Side-chain swaps in a minibinder against a Persicobacter recombinase

The target was a recombinase from Persicobacter, possibly a single domain of it. The site comprised several helices and adjoining loops bearing aromatic, aliphatic and charged side chains.

Target sequence: MDEYEQWEAEVKKLQEENEGVLKGFQDYLERSGLSEKTIRVHVGNIEFFGNDYLTREDPTSLADGWSMIDEFLGYYFVRKCMWSSPATTRQYITSFKKFYAYYYEVGGISKETLEKVKFELKEGKEDWIDAHGELDELLGWDW

Starting minibinder, 89 residues: SSLEEDKKKLKELADEAADILEEGNIDVKEAVEKADETVAKTKDPAKIVKEFAKQFMEAVGGDQELARKFQRAVERIGLPGLSNLRVKQ

The two are predicted to dock like this:
Amino acid sequence: MDEYEQWEAEVKKLQEENEGVLKGFQDYLERSGLSEKTIRVHVGNIEFFGNDYLTREDPTSLADGWSMIDEFLGYYFVRKCMWSSPATTRQYITSFKKFYAYYYEVGGISKETLEKVKFELKEGKEDWIDAHGELDELLGWDW
Amino acid sequence: SSLEEDKKKLKELADEAADILEEGNIDVKEAVEKADETVAKTKDPAKIVKEFAKQFMEAVGGDQELARKFQRAVERIGLPGLSNLRVKQ
Repeated sequence: MDEYEQWEAEVKKLQEENEGVLKGFQDYLERSGLSEKTIRVHVGNIEFFGNDYLTREDPTSLADGWSMIDEFLGYYFVRKCMWSSPATTRQYITSFKKFYAYYYEVGGISKETLEKVKFELKEGKEDWIDAHGELDELLGWDW
Repeated sequence: SSLEEDKKKLKELADEAADILEEGNIDVKEAVEKADETVAKTKDPAKIVKEFAKQFMEAVGGDQELARKFQRAVERIGLPGLSNLRVKQ
């Protein structure tokens, strides 16, 4: 009981911290000249990843959570999220690129971490997109 | 979970879905009727939730923000036996 309550408190604290990080990201995107609709997509994607995905078990910061992008886009998103598709996967990849570039700029991650993120996104993209078609073919029948 | 508990959770989910549709300025009357028909025809909670998700995605025209809100409601309410909410786009 105390352990569960402590976990809930940690999740809430992390999500409150993420609120500040996401506001900074929103301001960054606004300065880049993106439309309000496009900004909502990117902020919403990072919000879901940071607040919903990274807090499912041990709460994990956005700074540390970059290492979970492969599991997120290649497994969780494809199988669990009702809006997942090749198109929304490409949107998430763009959102991750923009977010971690921002986060590096403001000192939230190291340059080494940013380069690892870029590499992960480049190397994983085809497999993550192909996973949607592979799952549809495997299930091959109307639901 | 028990059948009574599952029915209570399904009702809560339907109510949340209606609230989300209203927030998106989408008429809920048809959605409520489709949801009632689904419950009348299908007794498996997992199949009901999948059909709700399909109906919801059709109603919102693929709006991702509203879809995320619906998925959060499904996960918060915690209907057992669900392993895949993916809806073919």

All structures and outcomes were computed rather than measured, and real binding may differ. Each round was compared with the reference, the best design up to that point. All swaps were in the binder, and residues are the binder's unless assigned to the target.

Round 1 applied Q71H+N84F, in helix 4 and the C-terminal loop, to a starting design that could not be placed reliably on the target. The variant was a far better predicted binder and became the reference. His71 lay against target Phe48, Tyr76, Lys80 and Trp83, hydrogen bonding to the tyrosine and the lysine's backbone, while Phe84 met target Arg79 and Leu139. A compact ring with polar nitrogens plausibly suited the aromatic pocket, although the swaps were not tested separately.

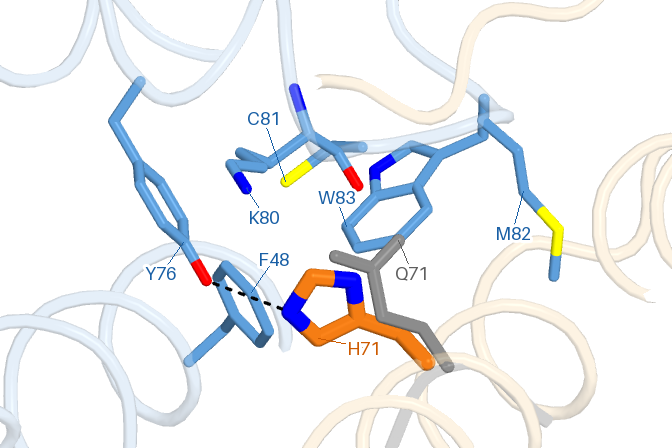
Q71H among target Phe48, Tyr76, Lys80 and Trp83, with the old side chain gray, the new one orange and target residues blue. Only one of the repeated predictions is pictured each time, with dashes for its possible hydrogen bonds; only those that persist from model to model count as bonds in the text.

Round 2 tested M57E+E75Q. Met57 in helix 3 rested on target Met82 and Trp83, and Glu75 in helix 4 grazed target Arg56 and Tyr76. The pair was predicted to weaken binding greatly. Glu57 no longer reached the tryptophan, Gln75 left the arginine, and the loop lost contacts with target Arg79 and Leu139. A carboxylate against a hydrophobic patch was one likely cost.

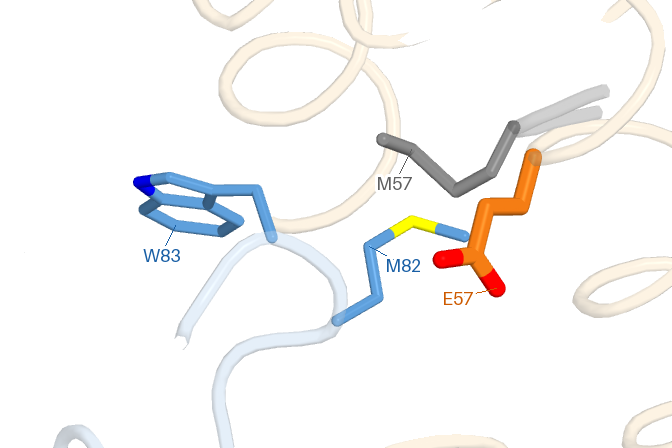
M57E beside target Met82 and Trp83.

In round 3, M57T+Q64N+F84Y altered Met57, Phe84 and the helix 4 residue Gln64, which touched target Trp83 and hydrogen bonded to target Gln91. This gave a much poorer predicted binder. Tyr84 added contact with target Leu135, but Thr57 only brushed target Met82 and Asn64 lacked the hydrogen bond. Both shortened side chains probably had too little reach.

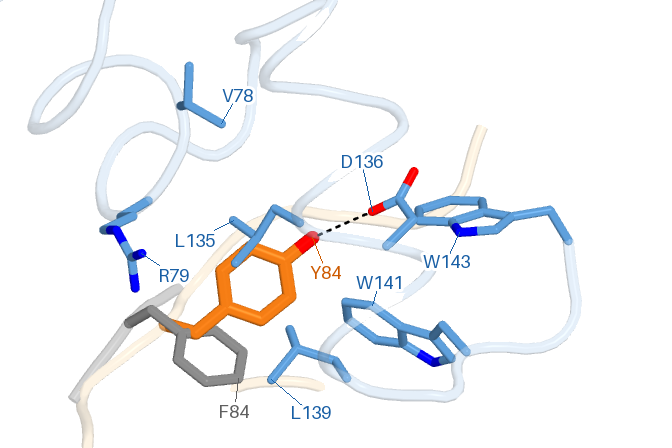
F84Y near target Arg79, Leu135 and Leu139.

Round 4 introduced R72H+F84L+Q89Y. Arg72 in helix 4 formed a salt bridge with target Asp52, Phe84 lay on target Arg79 and Leu139, and the terminal Gln89 grazed target Met82 and Ser84. The set was predicted to be roughly neutral and was not kept. His72 hydrogen bonded to the aspartate and Leu84 retained the phenylalanine's partners, suggesting that both were adequate substitutes.

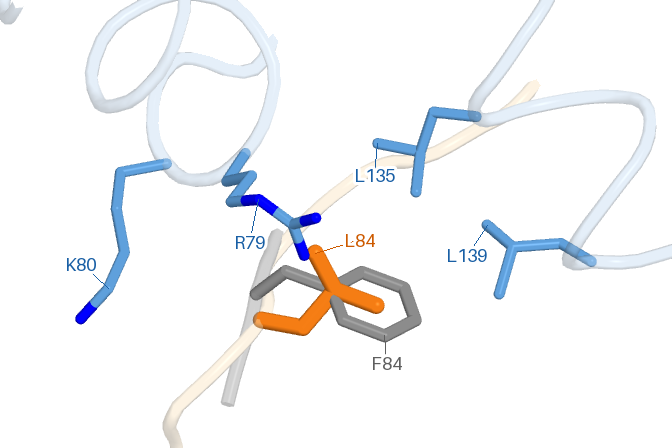
F84L near target Arg79, Lys80, Leu135 and Leu139.

Round 5 made A67Y+H71F in helix 4, where Ala67 sat against target Trp83 and His71 occupied the adjoining pocket. These swaps were expected to hurt severely, and no reliable pose remained. Phenylalanine could not supply histidine's hydrogen bonds, and tyrosine may have been too bulky for the alanine's place.

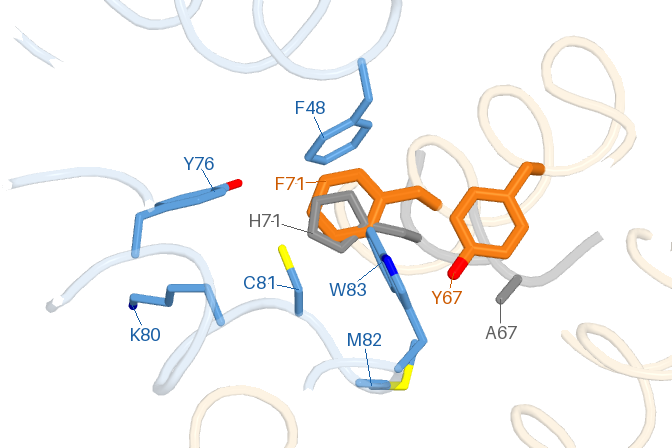
A67Y+H71F with target Phe48, Tyr76, Lys80 and Trp83.

Round 6 combined Q64E+F70I+Q89K. Gln64 bonded to target Gln91, Phe70 in helix 4 pressed on target Met82, and Gln89 made only glancing contacts. The combination was predicted to be highly damaging. The binder could no longer be placed with confidence, so the cause was unclear, but a charge beside target Trp83 or reduced cover for the methionine could have contributed.

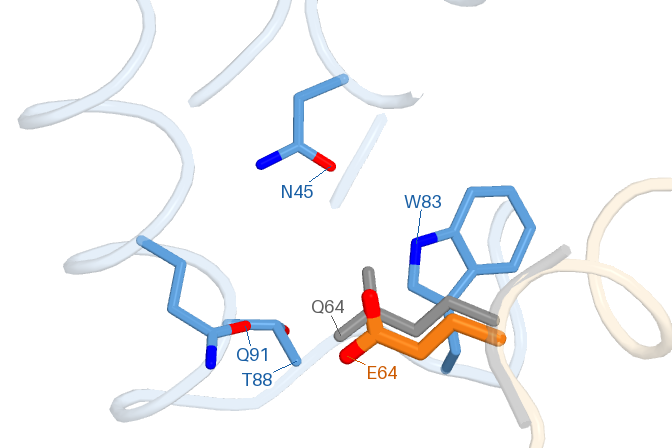
Q64E with target Asn45, Trp83, Thr88 and Gln91.

In round 7, R72Q+E75R replaced the arginine paired with target Asp52 and the glutamate near target Arg56. Predicted binding weakened sharply, leaving no dependable pose. The swaps probably spoiled the charge match by removing an attraction and setting two arginines close together.

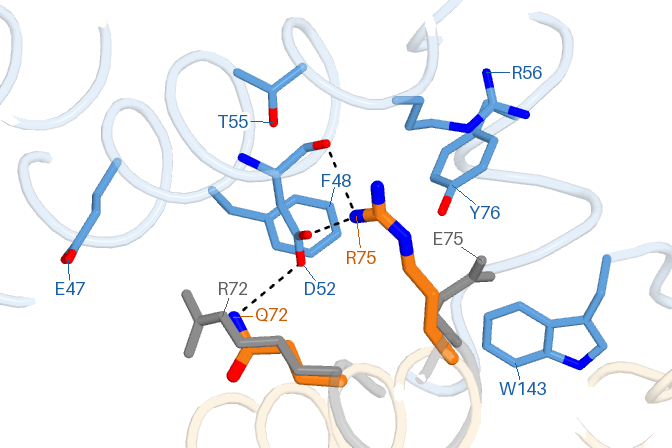
R72Q+E75R with target Asp52, Arg56 and Tyr76.

Round 8 tested R68N+K88A. Arg68 in helix 4 stretched across target Gly44, Phe48 and Trp83, whereas Lys88 in the loop scarcely reached target Asp142. The variant was a far poorer predicted binder and lacked a trustworthy pose. Losing the long arginine over the aromatic rings seemed the likelier cause, though it was not isolated.

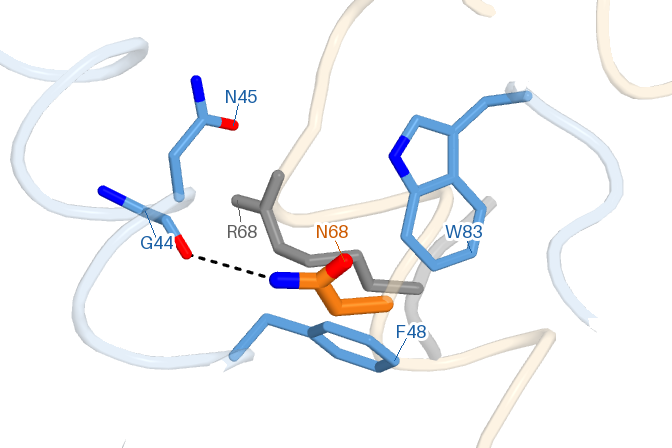
R68N with target Gly44, Asn45, Phe48 and Trp83.

Round 9, Q64H+L82R+Q89N, revisited Gln64 and Gln89 and changed the loop residue Leu82, whose backbone bonded to target Lys80. It was predicted to be strongly deleterious. His64 stayed on target Trp83 without bonding to target Gln91, and Arg82 merely skimmed the lysine. The missing hydrogen bonds, or repulsion between the positive side chains, may have been responsible.

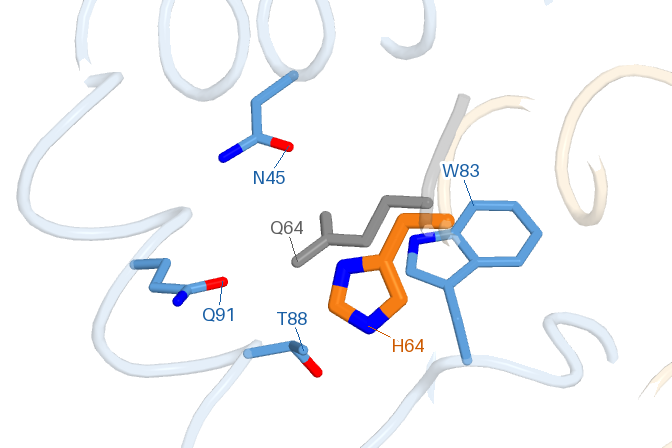
Q64H with target Asn45, Trp83, Thr88 and Gln91.

Round 10 applied A67M+R72K+F84G to residues touching, respectively, the target's Trp83, Asp52, and Arg79 with Leu139. The set was expected to hurt considerably. Met67 added contact with target Met82 and Lys72 kept the salt bridge, but Gly84 made only faint contacts, and Leu85 lost its backbone hydrogen bond to target Arg79. Glycine probably loosened the loop by removing a hydrophobic anchor and adding flexibility.

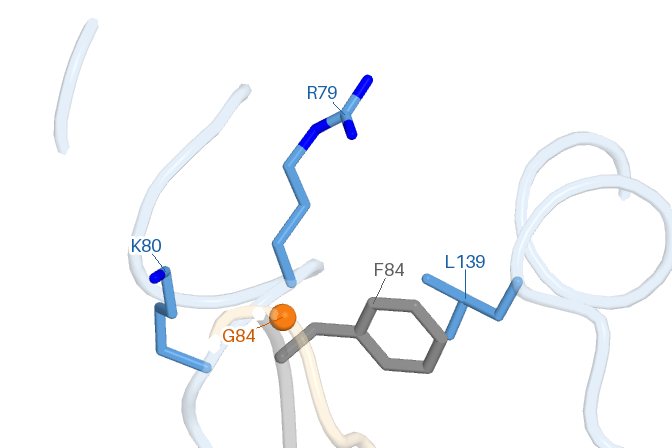
F84G near target Arg79, Lys80 and Leu139.

Round 11 introduced L3S+L79V+S83E. Neither Leu3 in helix 1 nor Leu79 in the loop touched the target consistently, while the Ser83 backbone bonded to target Lys80. The swaps were predicted to strengthen binding and were carried forward. Glu83 kept that bond, Phe84 gained target Leu135 and Leu85 gained target Lys80, while Ser3 and Val79 still lacked steady contacts. Glutamate may have suited the nearby positive charge, but no salt bridge appeared and no single swap could be credited.

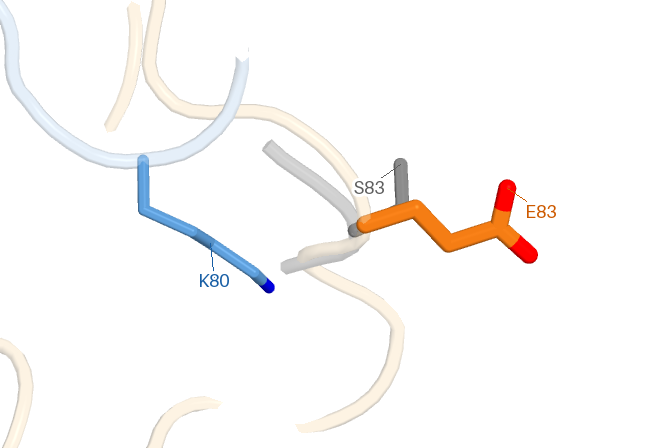
S83E beside target Lys80.

Round 12 made A17G+F84M. Ala17 in helix 1 had no lasting target contact, and Phe84 covered target Arg79, Leu135 and Leu139. The result was a better predicted binder and became the reference. Met84 kept the same partners and Ala53 in helix 3 reached target Met82, although Leu82 and Leu85 lost their interactions with target Lys80. Flexible methionine may have fitted the patch more easily, but the contacts did not clearly explain the gain.

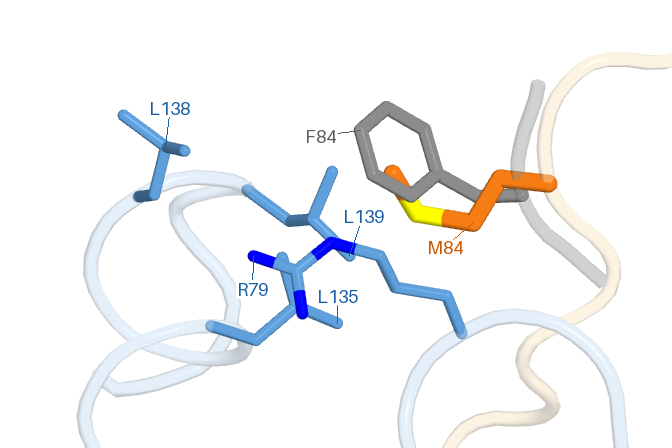
F84M near target Arg79, Leu135, Leu138 and Leu139.

In round 13, M57L+M84R+R86Q replaced both interface methionines and the loop residue Arg86. This arginine hydrogen bonded to the target's Val78 backbone, Ser84 and His132, lay against its His132, Leu135 and Trp141, and formed a salt bridge with its Asp136. Binding was predicted to weaken greatly. The binder shifted, with Leu57 losing target Trp83, Arg84 finding no stable partner and Gln86 touching only target Lys80. Putting a charge at a hydrophobic position and dismantling the arginine network probably both mattered.

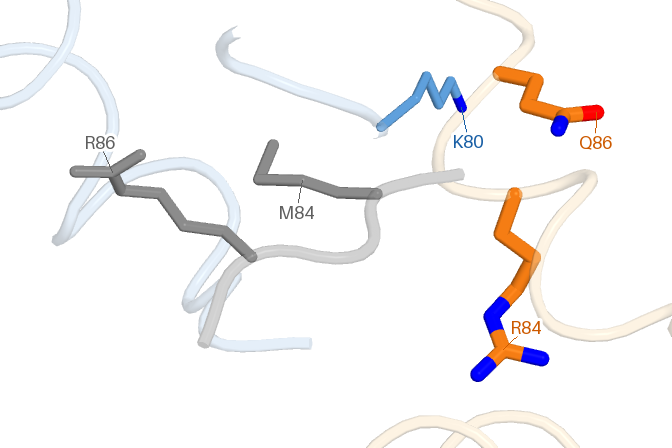
M84R+R86Q with target Lys80, the earlier binder superimposed on the variant's pose.

Round 14 tested Q64D+R86S+K88H. Gln64 bonded to target Gln91, Arg86 held its network, and Lys88 by then rested on target Trp141. The trio was predicted to be very damaging. Asp64 lost the hydrogen bond and His88 made only light contacts. Ser86 still bonded to target Val78 and Ser84 but lost target His132, Leu135, Asp136 and Trp141, suggesting that a small polar group could not replace arginine's length and charge.

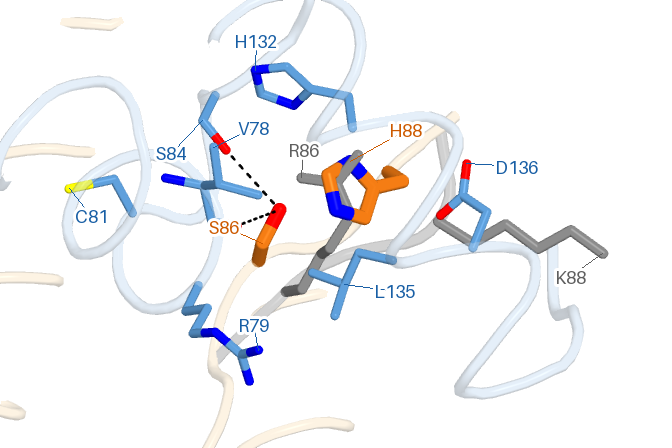
R86S+K88H with target Val78, Arg79, Ser84, His132 and Asp136.

Round 15 combined R68M+L82F+V87S. Arg68 spanned target Gly44, Phe48 and Trp83, Leu82 grazed target Lys80, and Val87 in the loop sat on target Met82. A much poorer predicted binder resulted. Met68 kept the arginine's partners and Phe82 leaned on the lysine, but the pose moved, Ser87 disengaged, and Met84 left target Arg79 and Leu135. Losing valine's nonpolar contact may have unsettled the loop, though the other swaps could also have done so.

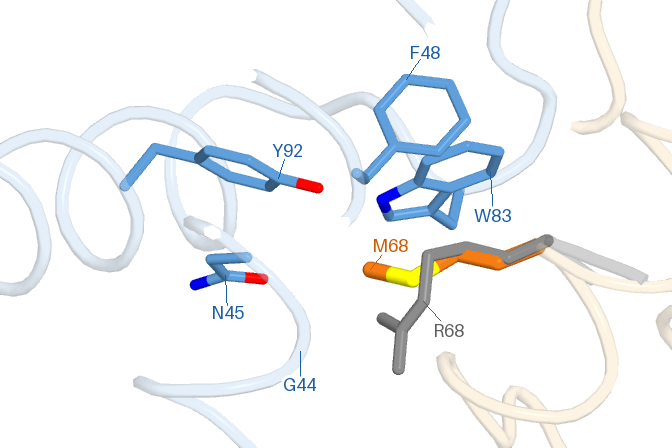
R68M with target Gly44, Phe48 and Trp83.

Round 16 applied L85I+V87A+K88R to the loop. Leu85 and Val87 both touched target Met82, and Lys88 touched target Trp141. The swaps were expected to hurt, though less severely than those of round 15. Ile85 kept its backbone bond to target Arg79 but traded the methionine for target Lys80. Ala87 stayed on the methionine and gained a backbone bond to it, while Arg88 had no steady partner. Arg86 and Gln89 lost hydrogen bonds to target Ser84 and Met82, respectively, suggesting that even conservative swaps could disturb the loop's fit.

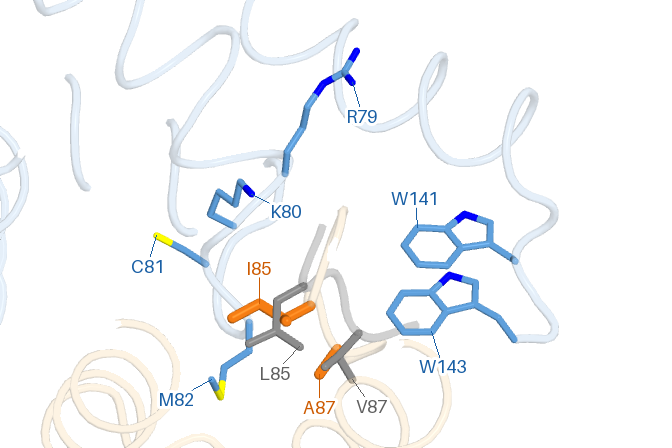
L85I+V87A with target Arg79, Lys80, Met82 and Trp141.

The best design was that of round 12, carrying L3S+A17G+Q71H+L79V+S83E+N84M relative to the start. It was a far better predicted binder than the starting design and had a confidently modelled interface.

Final sequence: SSSEEDKKKLKELADEGADILEEGNIDVKEAVEKADETVAKTKDPAKIVKEFAKQFMEAVGGDQELARKFHRAVERIGVPGLEMLRVKQ

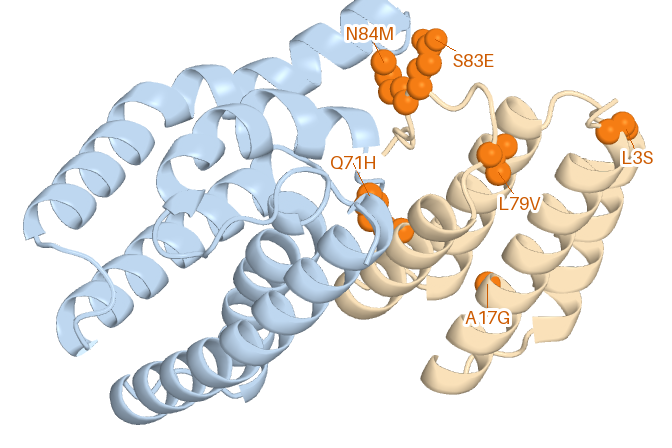
The whole final complex, with the target pale blue, the binder pale orange and side chains that differ from the start as orange spheres.

Overall, the predictions favored enclosing target Met82 and Trp83 with the nonpolar Ala53, Met57, Ala67, Phe70, Leu85 and Val87. On helix 4 they favored histidine at 71 for combined packing and hydrogen bonding, glutamine at 64 to reach target Gln91, and a long arginine at 68 across the aromatic rings. Position 72 suited a positive or hydrogen-bonding partner for target Asp52, and position 75 an acid, which in the final model formed a salt bridge with target Arg56. In the loop, they favored a sizeable hydrophobic residue at 84, backbone pairing of 85 with target Arg79, arginine at 86 toward target Asp136, and lysine at 88 on target Trp141. Because swaps came in groups, the features to avoid were inferred: short or charged side chains at 57, replacements at 64 that lose its hydrogen bond, bulky aromatics at 67 and 71 together, a positive charge at 75, glycine or arginine at 84, and shorter polar residues at 68 or 86.